# Nanobody variants against a CdiI immunity protein

The starting design was a 120-residue nanobody (VHH), modelled against a mostly helical face of a CdiI immunity protein domain-containing protein. All structures and binding effects described here were predicted by a model, and none was measured in an experiment.

Target sequence: MIKLMPDYQCFPLWEYDEFGLVANLNPEDLPISKVLIDKLILWSDMYDETLCLDDPINSAFKSIQDERKFKLLGSELFDLLREELTGQYDVIYQS

Starting design: EVQLVESGGGVVQPGGSLRLSCAASGFSLLFYAIYWYRQAAGIERELIASIISPRNINYVDSVKGRFTISRDNSENTMYLQMNSLRAEDTGLYYCAAADMTRRDPEPEYWGQGTLVTVSS

Here is the predicted structure of the unmutated complex.
């Protein structure tokens, strides 16, 4: 099972089994298109840009428009991952 | 409206350096991949460098180690630092942008180009 979930300074793809977290997956290691890989890395880097190192709990996007676009891209990534990994992995999304 | 404007081209001797800028207006760089192309006389325009995000930067072999692409989101500007310039680097340099929120992103906005001439 793969979870799509943004987190700071890592890949947004997490492998789980019945015992819990297995790995933080590099998108380039998955059987997915280059476009999808590029979008996943961009999405992860957009999230990283919200990190306030001095006060991480107050990390945020600069505008509501940027936040909305981030969430819309996340939903698109979830759909693309399910499409391209059909029959190989189950995919869940946690924003 | 989305607009890209290159600047920083000029005449330089072999071994010299130039810094090209690509100023964007009408969009946030967060959602766009930026590409640098060059076109020498009699040759097709070629992709030489790309930056989608800080972790996704690519160069063609002929410029790797000499050129560095970077992005300043606060100024909404992309840069191409060109060091150790050679005569074969002479040409028009274009920046282009692709909206990464599209299903199949491809360069859709182009600057007019800035001329780089490397000659002794």
């Amino acid at each position: 099972m793969i979870k799509l979930m943004p987190d700071y300074q890592c890949f947004p793809l997490w492998e789980y089994d019945e015992f819990g977290l297995v790995a933080n997956l590099n998108p380039e290691d998955l059987p997915i298109s280059k476009v999808l890989i590029d979008k996943l890395i961009l999405w992860s880097d957009m999230y990283d840009e919200t990190l306030c190192l001095d006060d991480p709990i107050n990390s945020a996007f600069k505008s509501i428009q940027d936040e909305r676009k981030f969430k819309l891209l996340g939903s698109e990534l979830f759909d693309l991952l399910r499409e391209e990994l059909t029959g190989q992995y189950d995919v869940i999304y946690q924003s | 409206e989305v607009q890209l404007v290159e600047s920083g081209g000029g005449v330089v001797q072999p071994g010299g350096s130039l810094r090209l800028s690509c100023a964007a207006s009408g969009f946030s760089l967060l959602f766009y991949a930026i590409y640098w192309y060059r076109q020498a006389a009699g040759i097709e325009r070629e992709l030489i460098a790309s930056i989608i995000s800080p972790r996704n930067i690519n160069y063609v072999d002929s410029v790797k180690g000499r050129f560095t692409i970077s992005r300043d989101n606060s100024e909404n500007t992309m840069y191409l630092q060109m060091n150790s310039l050679r005569a074969e680097d002479t040409g028009l340099y274009y920046c282009a942008a692709a909206d990464m929120t599209r299903r199949d992103p491809e360069p859709e906005y182009w600057g007019q180009g800035t001329l780089v001439t490397v000659s002794s």

Residues are numbered sequentially along each chain, not by an antibody scheme. In CDR1, L30 lay against target D66, and F31 against target M46, D66 and K69. In CDR2, I52 covered target D38 and L42, N56 hydrogen-bonded to target D38, and S53, P54 and R55 gathered around target D45. CDR3 met the area around target K39 through M100, R102 and P105, while R103 paired with target E83. Framework residues R71 and N73 reached target E49.

Each variant was made from the running best, initially the starting design, and compared with it.

## CDR1 and CDR2 along the target helices

S28Y/N56Y came out far behind in the prediction. Binder S28 in CDR1 had made no steady contact, whereas N56 in CDR2 had hydrogen-bonded to target D38. With both tyrosines present, the model could not place the nanobody reliably. A bulky ring may have fitted poorly where the small amide met the carboxylate, but neither substitution was tested alone.

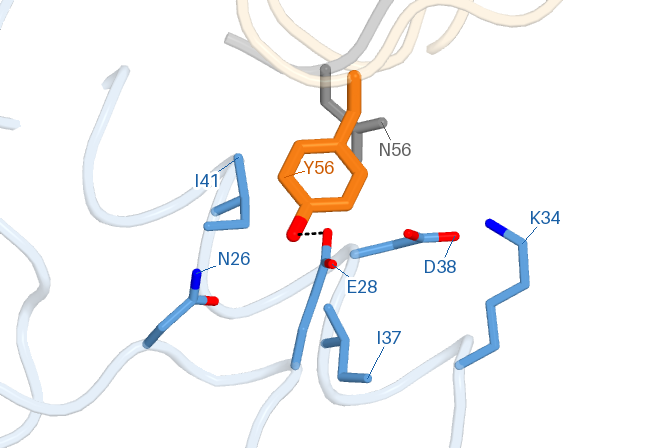
N56Y, with the old side chain in gray, the new one in orange, and target residues including K34, D38 and I41 in blue. In every panel, a dashed line is a polar contact in that particular model; the text counts only contacts that most of the models share.

With F31D, predicted binding was much weaker. The CDR1 phenyl ring had rested against target M46, D66 and K69, and the variant had no dependable pose. Aspartate probably failed to replace that nonpolar surface, and it also brought a negative charge close to target D66.

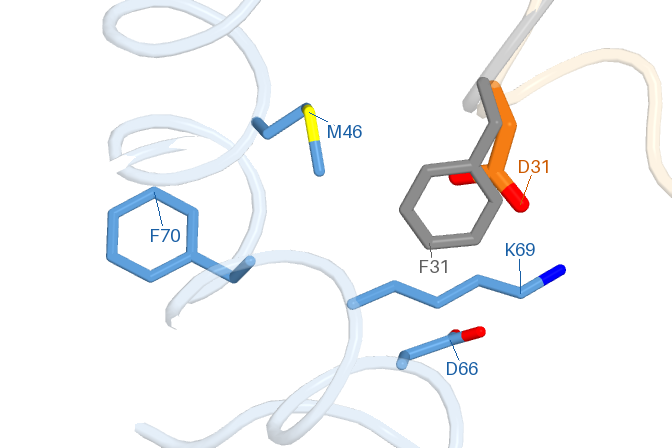
F31D laid onto the earlier pose, beside target M46, D66, K69 and F70.

I34V/R55D was far less likely to bind, by the model. Binder I34 in CDR1 had no steady partner, but R55 in CDR2 had made a hydrogen bond to target S44 and both a salt bridge and a backbone hydrogen bond with target D45. No convincing complex formed, plausibly because the charge reversal set one carboxylate against another.

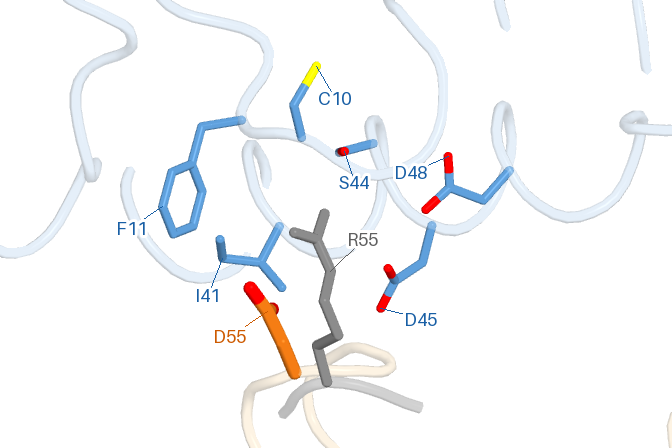
R55D overlaid on the earlier pose, near target S44, D45 and D48.

I52D was inferior by the score. The CDR2 isoleucine had covered target D38 and L42, and the binder's placement became uncertain without it. An aspartate would be expected to repel the first of these and offer little nonpolar surface to the second.

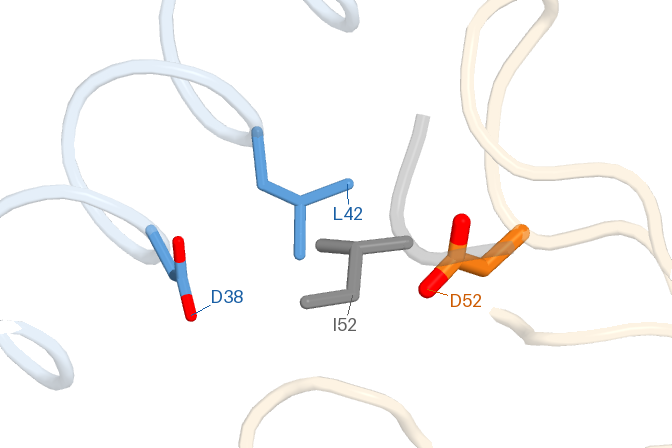
I52D beside target D38 and L42.

I52D/R55Q also came out behind, again without a reliable pose. Glutamine can donate hydrogen bonds but cannot reproduce the arginine's salt bridge with target D45. Since I52D was already unfavorable alone, the effect of R55Q remained unclear.

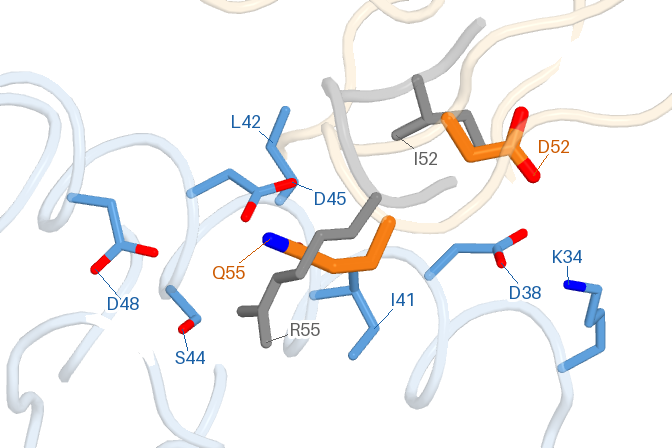
I52D/R55Q laid onto the earlier pose, with target D38, L42, S44 and D45.

## CDR3 and its neighbors around target K39 and L42

M100P weakened predicted binding. The flexible CDR3 methionine had lain across target D38, K39 and L42, and the model found no settled arrangement for the variant. Proline has less reach and restricts the backbone, so it may have both removed packing and bent the loop.

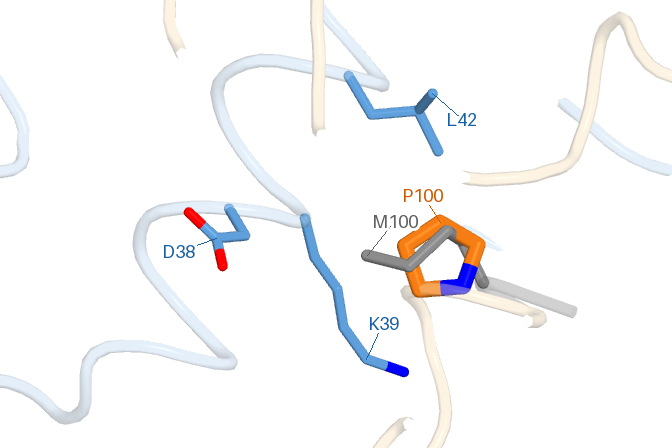
M100P overlaid on the earlier pose, facing target D38, K39 and L42.

I52W/R103S came out about level with the running best. Binder W52 only grazed target L42, and S103 in CDR3 lost the arginine's salt bridge with target E83. The pose shifted, breaking the contacts of binder S53 with target L42, P54 with target D45, and R55 with target S44. CDR1 may have compensated: S28 gained a hydrogen bond to target D66, L30 reached target F61, and F31 reached target L73.

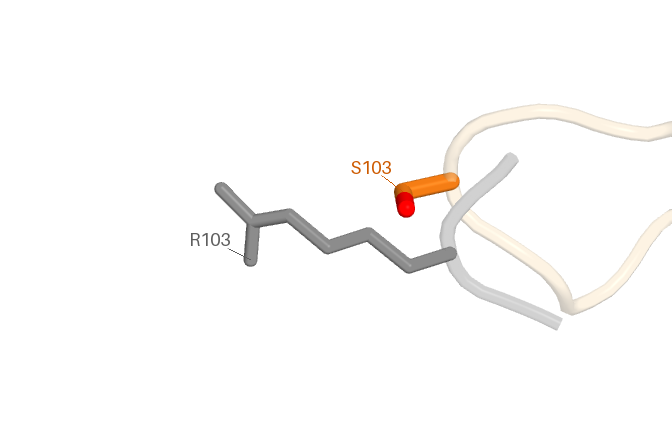
R103S with the old binder laid onto the new pose and no target residue near enough to draw.

R102L left predicted binding essentially unchanged. This CDR3 position hydrogen-bonded to target K39 through the backbone, and leucine kept that bond. The arginine side chain therefore seemed to contribute little.

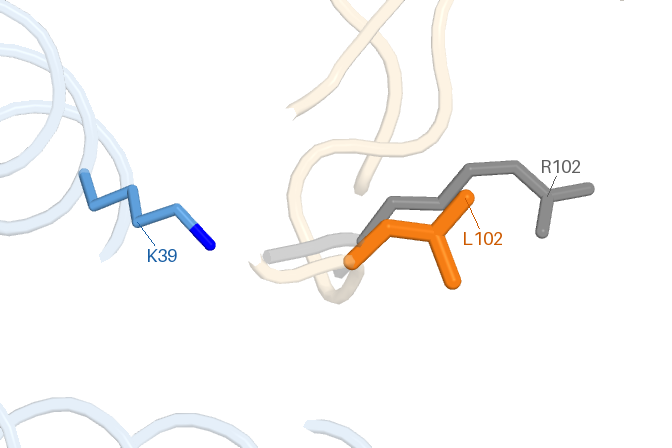
R102L next to target K39.

## The CDR1 and CDR3 flanks

F31L was about equal by the score. Leucine stayed against target M46 and K69, though it lost the contact with target D66. Set beside F31D, this suggested that binder position 31 needed nonpolar bulk more than an aromatic ring as such.

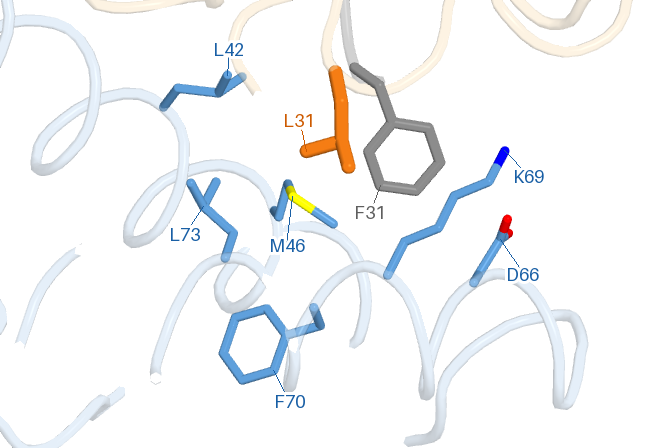
F31L among target M46, D66, K69 and F70.

I34V alone made no appreciable difference to the prediction. Neither side chain at this CDR1 position had a steady target contact. That pointed to R55D as the likely cause of the large loss in I34V/R55D.

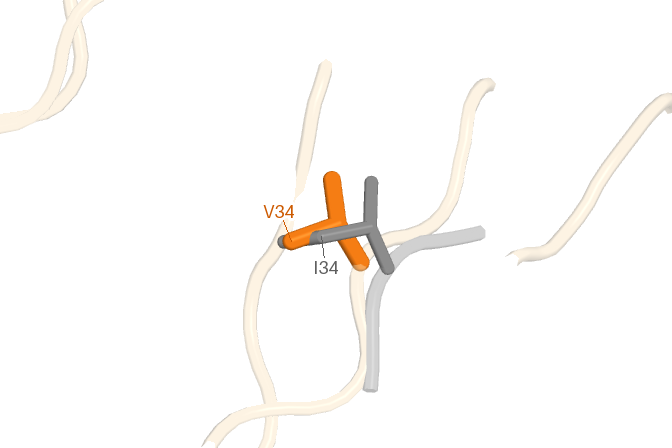
I34V, with no target residue close enough to be shown.

The model rated L30K/T101Y less likely to bind. Binder L30 had leaned on target D66, while T101 in CDR3 had only brushed target K39 and E76. The variant could not be placed with confidence. Lysine may have spoiled the CDR1 packing despite the nearby acid, or tyrosine may have crowded CDR3; the pair did not separate these possibilities.

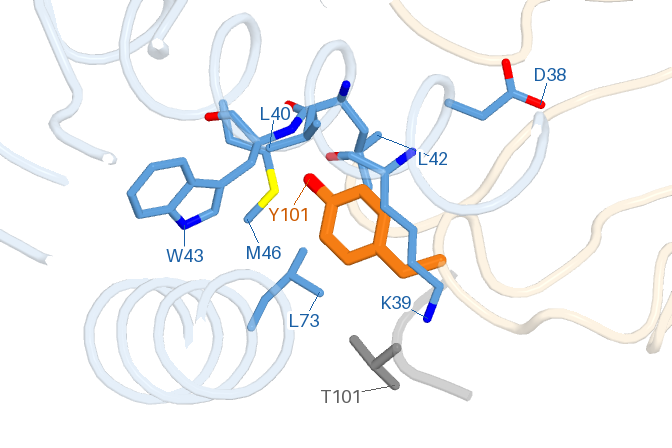
T101Y laid onto the earlier pose, near target K39, L42, W43 and L73.

## The central helix, from target D38 to M46

I52N/M100L roughly tied with the running best in the prediction. Binder N52 made only glancing contact with target L42, and L100 kept target L42 but lost D38 and K39. The pose shifted and CDR2 gave up contacts with target L42, S44 and D45. Meanwhile binder S28 gained hydrogen bonds to target K62 and D66, and L30 reached target F61. As with I52W/R103S, a closer fit at CDR1 appeared to offset a looser CDR2.

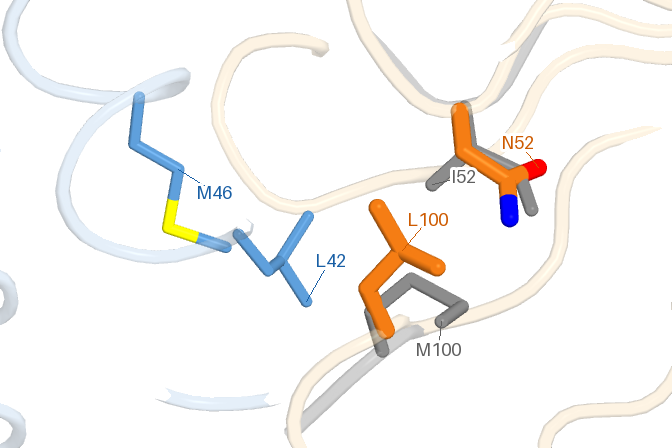
I52N/M100L near target L42 and M46, with the old binder laid onto the new pose.

For S53R/R55Y, predicted binding was weaker. Binder S53 had fitted against target L42 and D45 and hydrogen-bonded to the latter, which also formed the salt bridge with binder R55. No trustworthy pose remained. The substitutions preserved the loop's net charge, which suggested that the position of the arginine, or the room for two large side chains, mattered too.

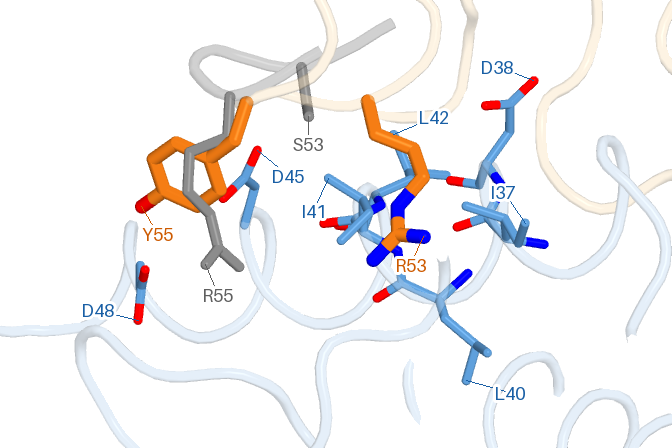
S53R/R55Y overlaid on the earlier pose, with target D38, I41, L42 and D45.

S53N came out ahead in the prediction and replaced the starting design as the running best. Where serine had bonded to target D45, asparagine hydrogen-bonded to both the side chain and backbone of target D38 and nestled against I41 and L42. Binder R55 gained contact with target I41 but lost its hydrogen bond to target S44, along with its packing and backbone hydrogen bond at target D45. The amide's longer reach and extra bonding capacity apparently outweighed those losses.

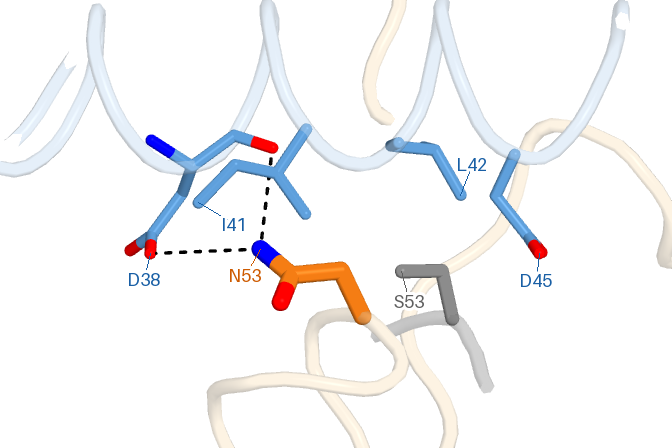
S53N with target D38, I41, L42 and D45.

F31Y, added to S53N, was superior by the score and was carried forward. In the running best, binder F31 had touched target M46, D66, K69 and F70; tyrosine kept only M46 and K69. Elsewhere in CDR1, S28 gained a hydrogen bond to target D66, and L30 settled against target E49 and F61. Tyrosine retains the ring and adds a polar tip, which may have suited these charged surroundings and seated the loop better, although no hydrogen bond from its hydroxyl was seen.

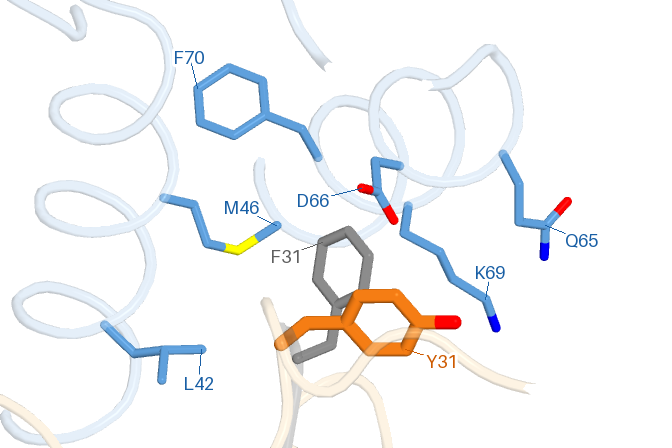
F31Y among target M46, D66, K69 and F70.

N53V fell far behind the F31Y/S53N running best in the prediction. Valine has no amide to hydrogen-bond with target D38, and the model lost any clear placement of the binder. Although target I41 and L42 are nonpolar, a branched hydrophobic side chain seemed a poor replacement for the polar bonding that serine or asparagine had supplied.

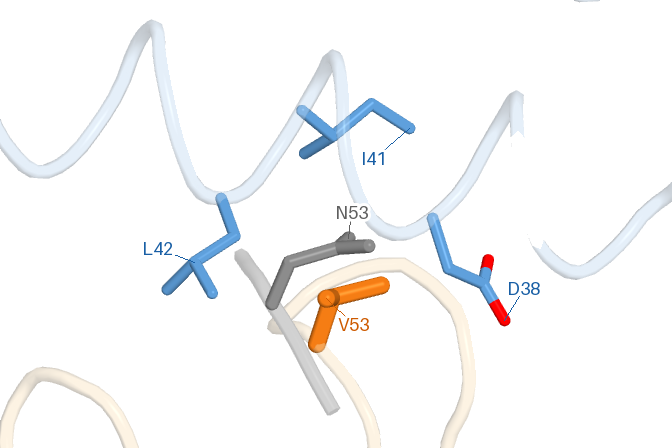
N53V beside target D38, I41 and L42.

Y32F/P54R strengthened predicted binding and became the running best. Binder position 32 in CDR1 only skimmed target L42 before and after. In CDR2, P54 had simply rested against target D45. R54 formed a salt bridge and a backbone hydrogen bond with that residue, lay along target I41 and D45, and hydrogen-bonded to target S44 and the backbone of target C10. It thus took on much of the original role of binder R55. These contacts made P54R the likelier contributor, but no variant isolated it.

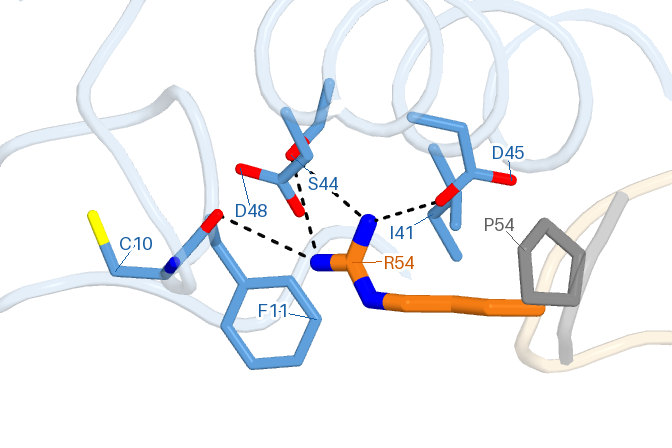
P54R with target C10, I41, S44 and D45.

## The interface as a whole

The best design overall carried F31Y/Y32F/S53N/P54R. It had a confidently modelled interface and came out far ahead of the starting design in the prediction.

Final design: EVQLVESGGGVVQPGGSLRLSCAASGFSLLYFAIYWYRQAAGIERELIASIINRRNINYVDSVKGRFTISRDNSENTMYLQMNSLRAEDTGLYYCAAADMTRRDPEPEYWGQGTLVTVSS

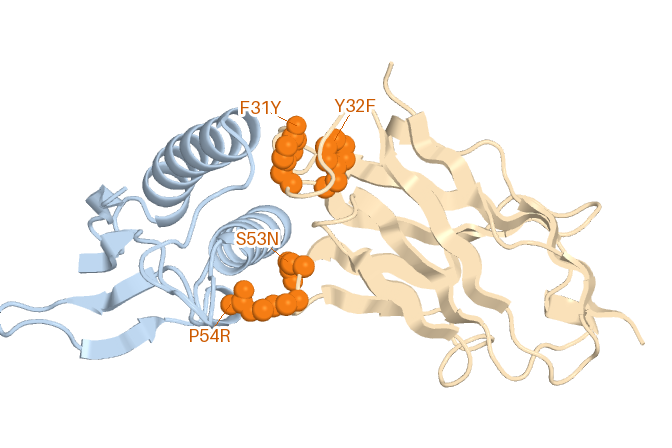
The final complex, with the target in pale blue, the binder in pale orange, and the side chains of F31Y/Y32F/S53N/P54R as orange spheres.

The predictions favored a CDR2 that met the target's acidic helix with well-placed hydrogen-bond donors and positive charge. That meant asparagines at binder positions 53 and 56 for target D38, and an arginine within reach of target S44 and D45. Binder R54 filled that role in the final design, while R55 lay against target F11 and I41 and formed a salt bridge with target E28.

Around this polar center, the model preferred nonpolar bulk: L30 and a large side chain at binder position 31, best of all tyrosine, over target M46, with I52 near target D38 and M100 across target D38, K39 and L42. Binder positions 34 and 102 tolerated the substitutions tried.

The predictions argued against aspartate at binder positions 31, 52 and probably 55, valine at 53, and proline at 100. Tyrosine at 28, 55, 56 or 101, lysine at 30, arginine at 53 and glutamine at 55 appeared only in unfavorable pairs, so the evidence against each was less direct.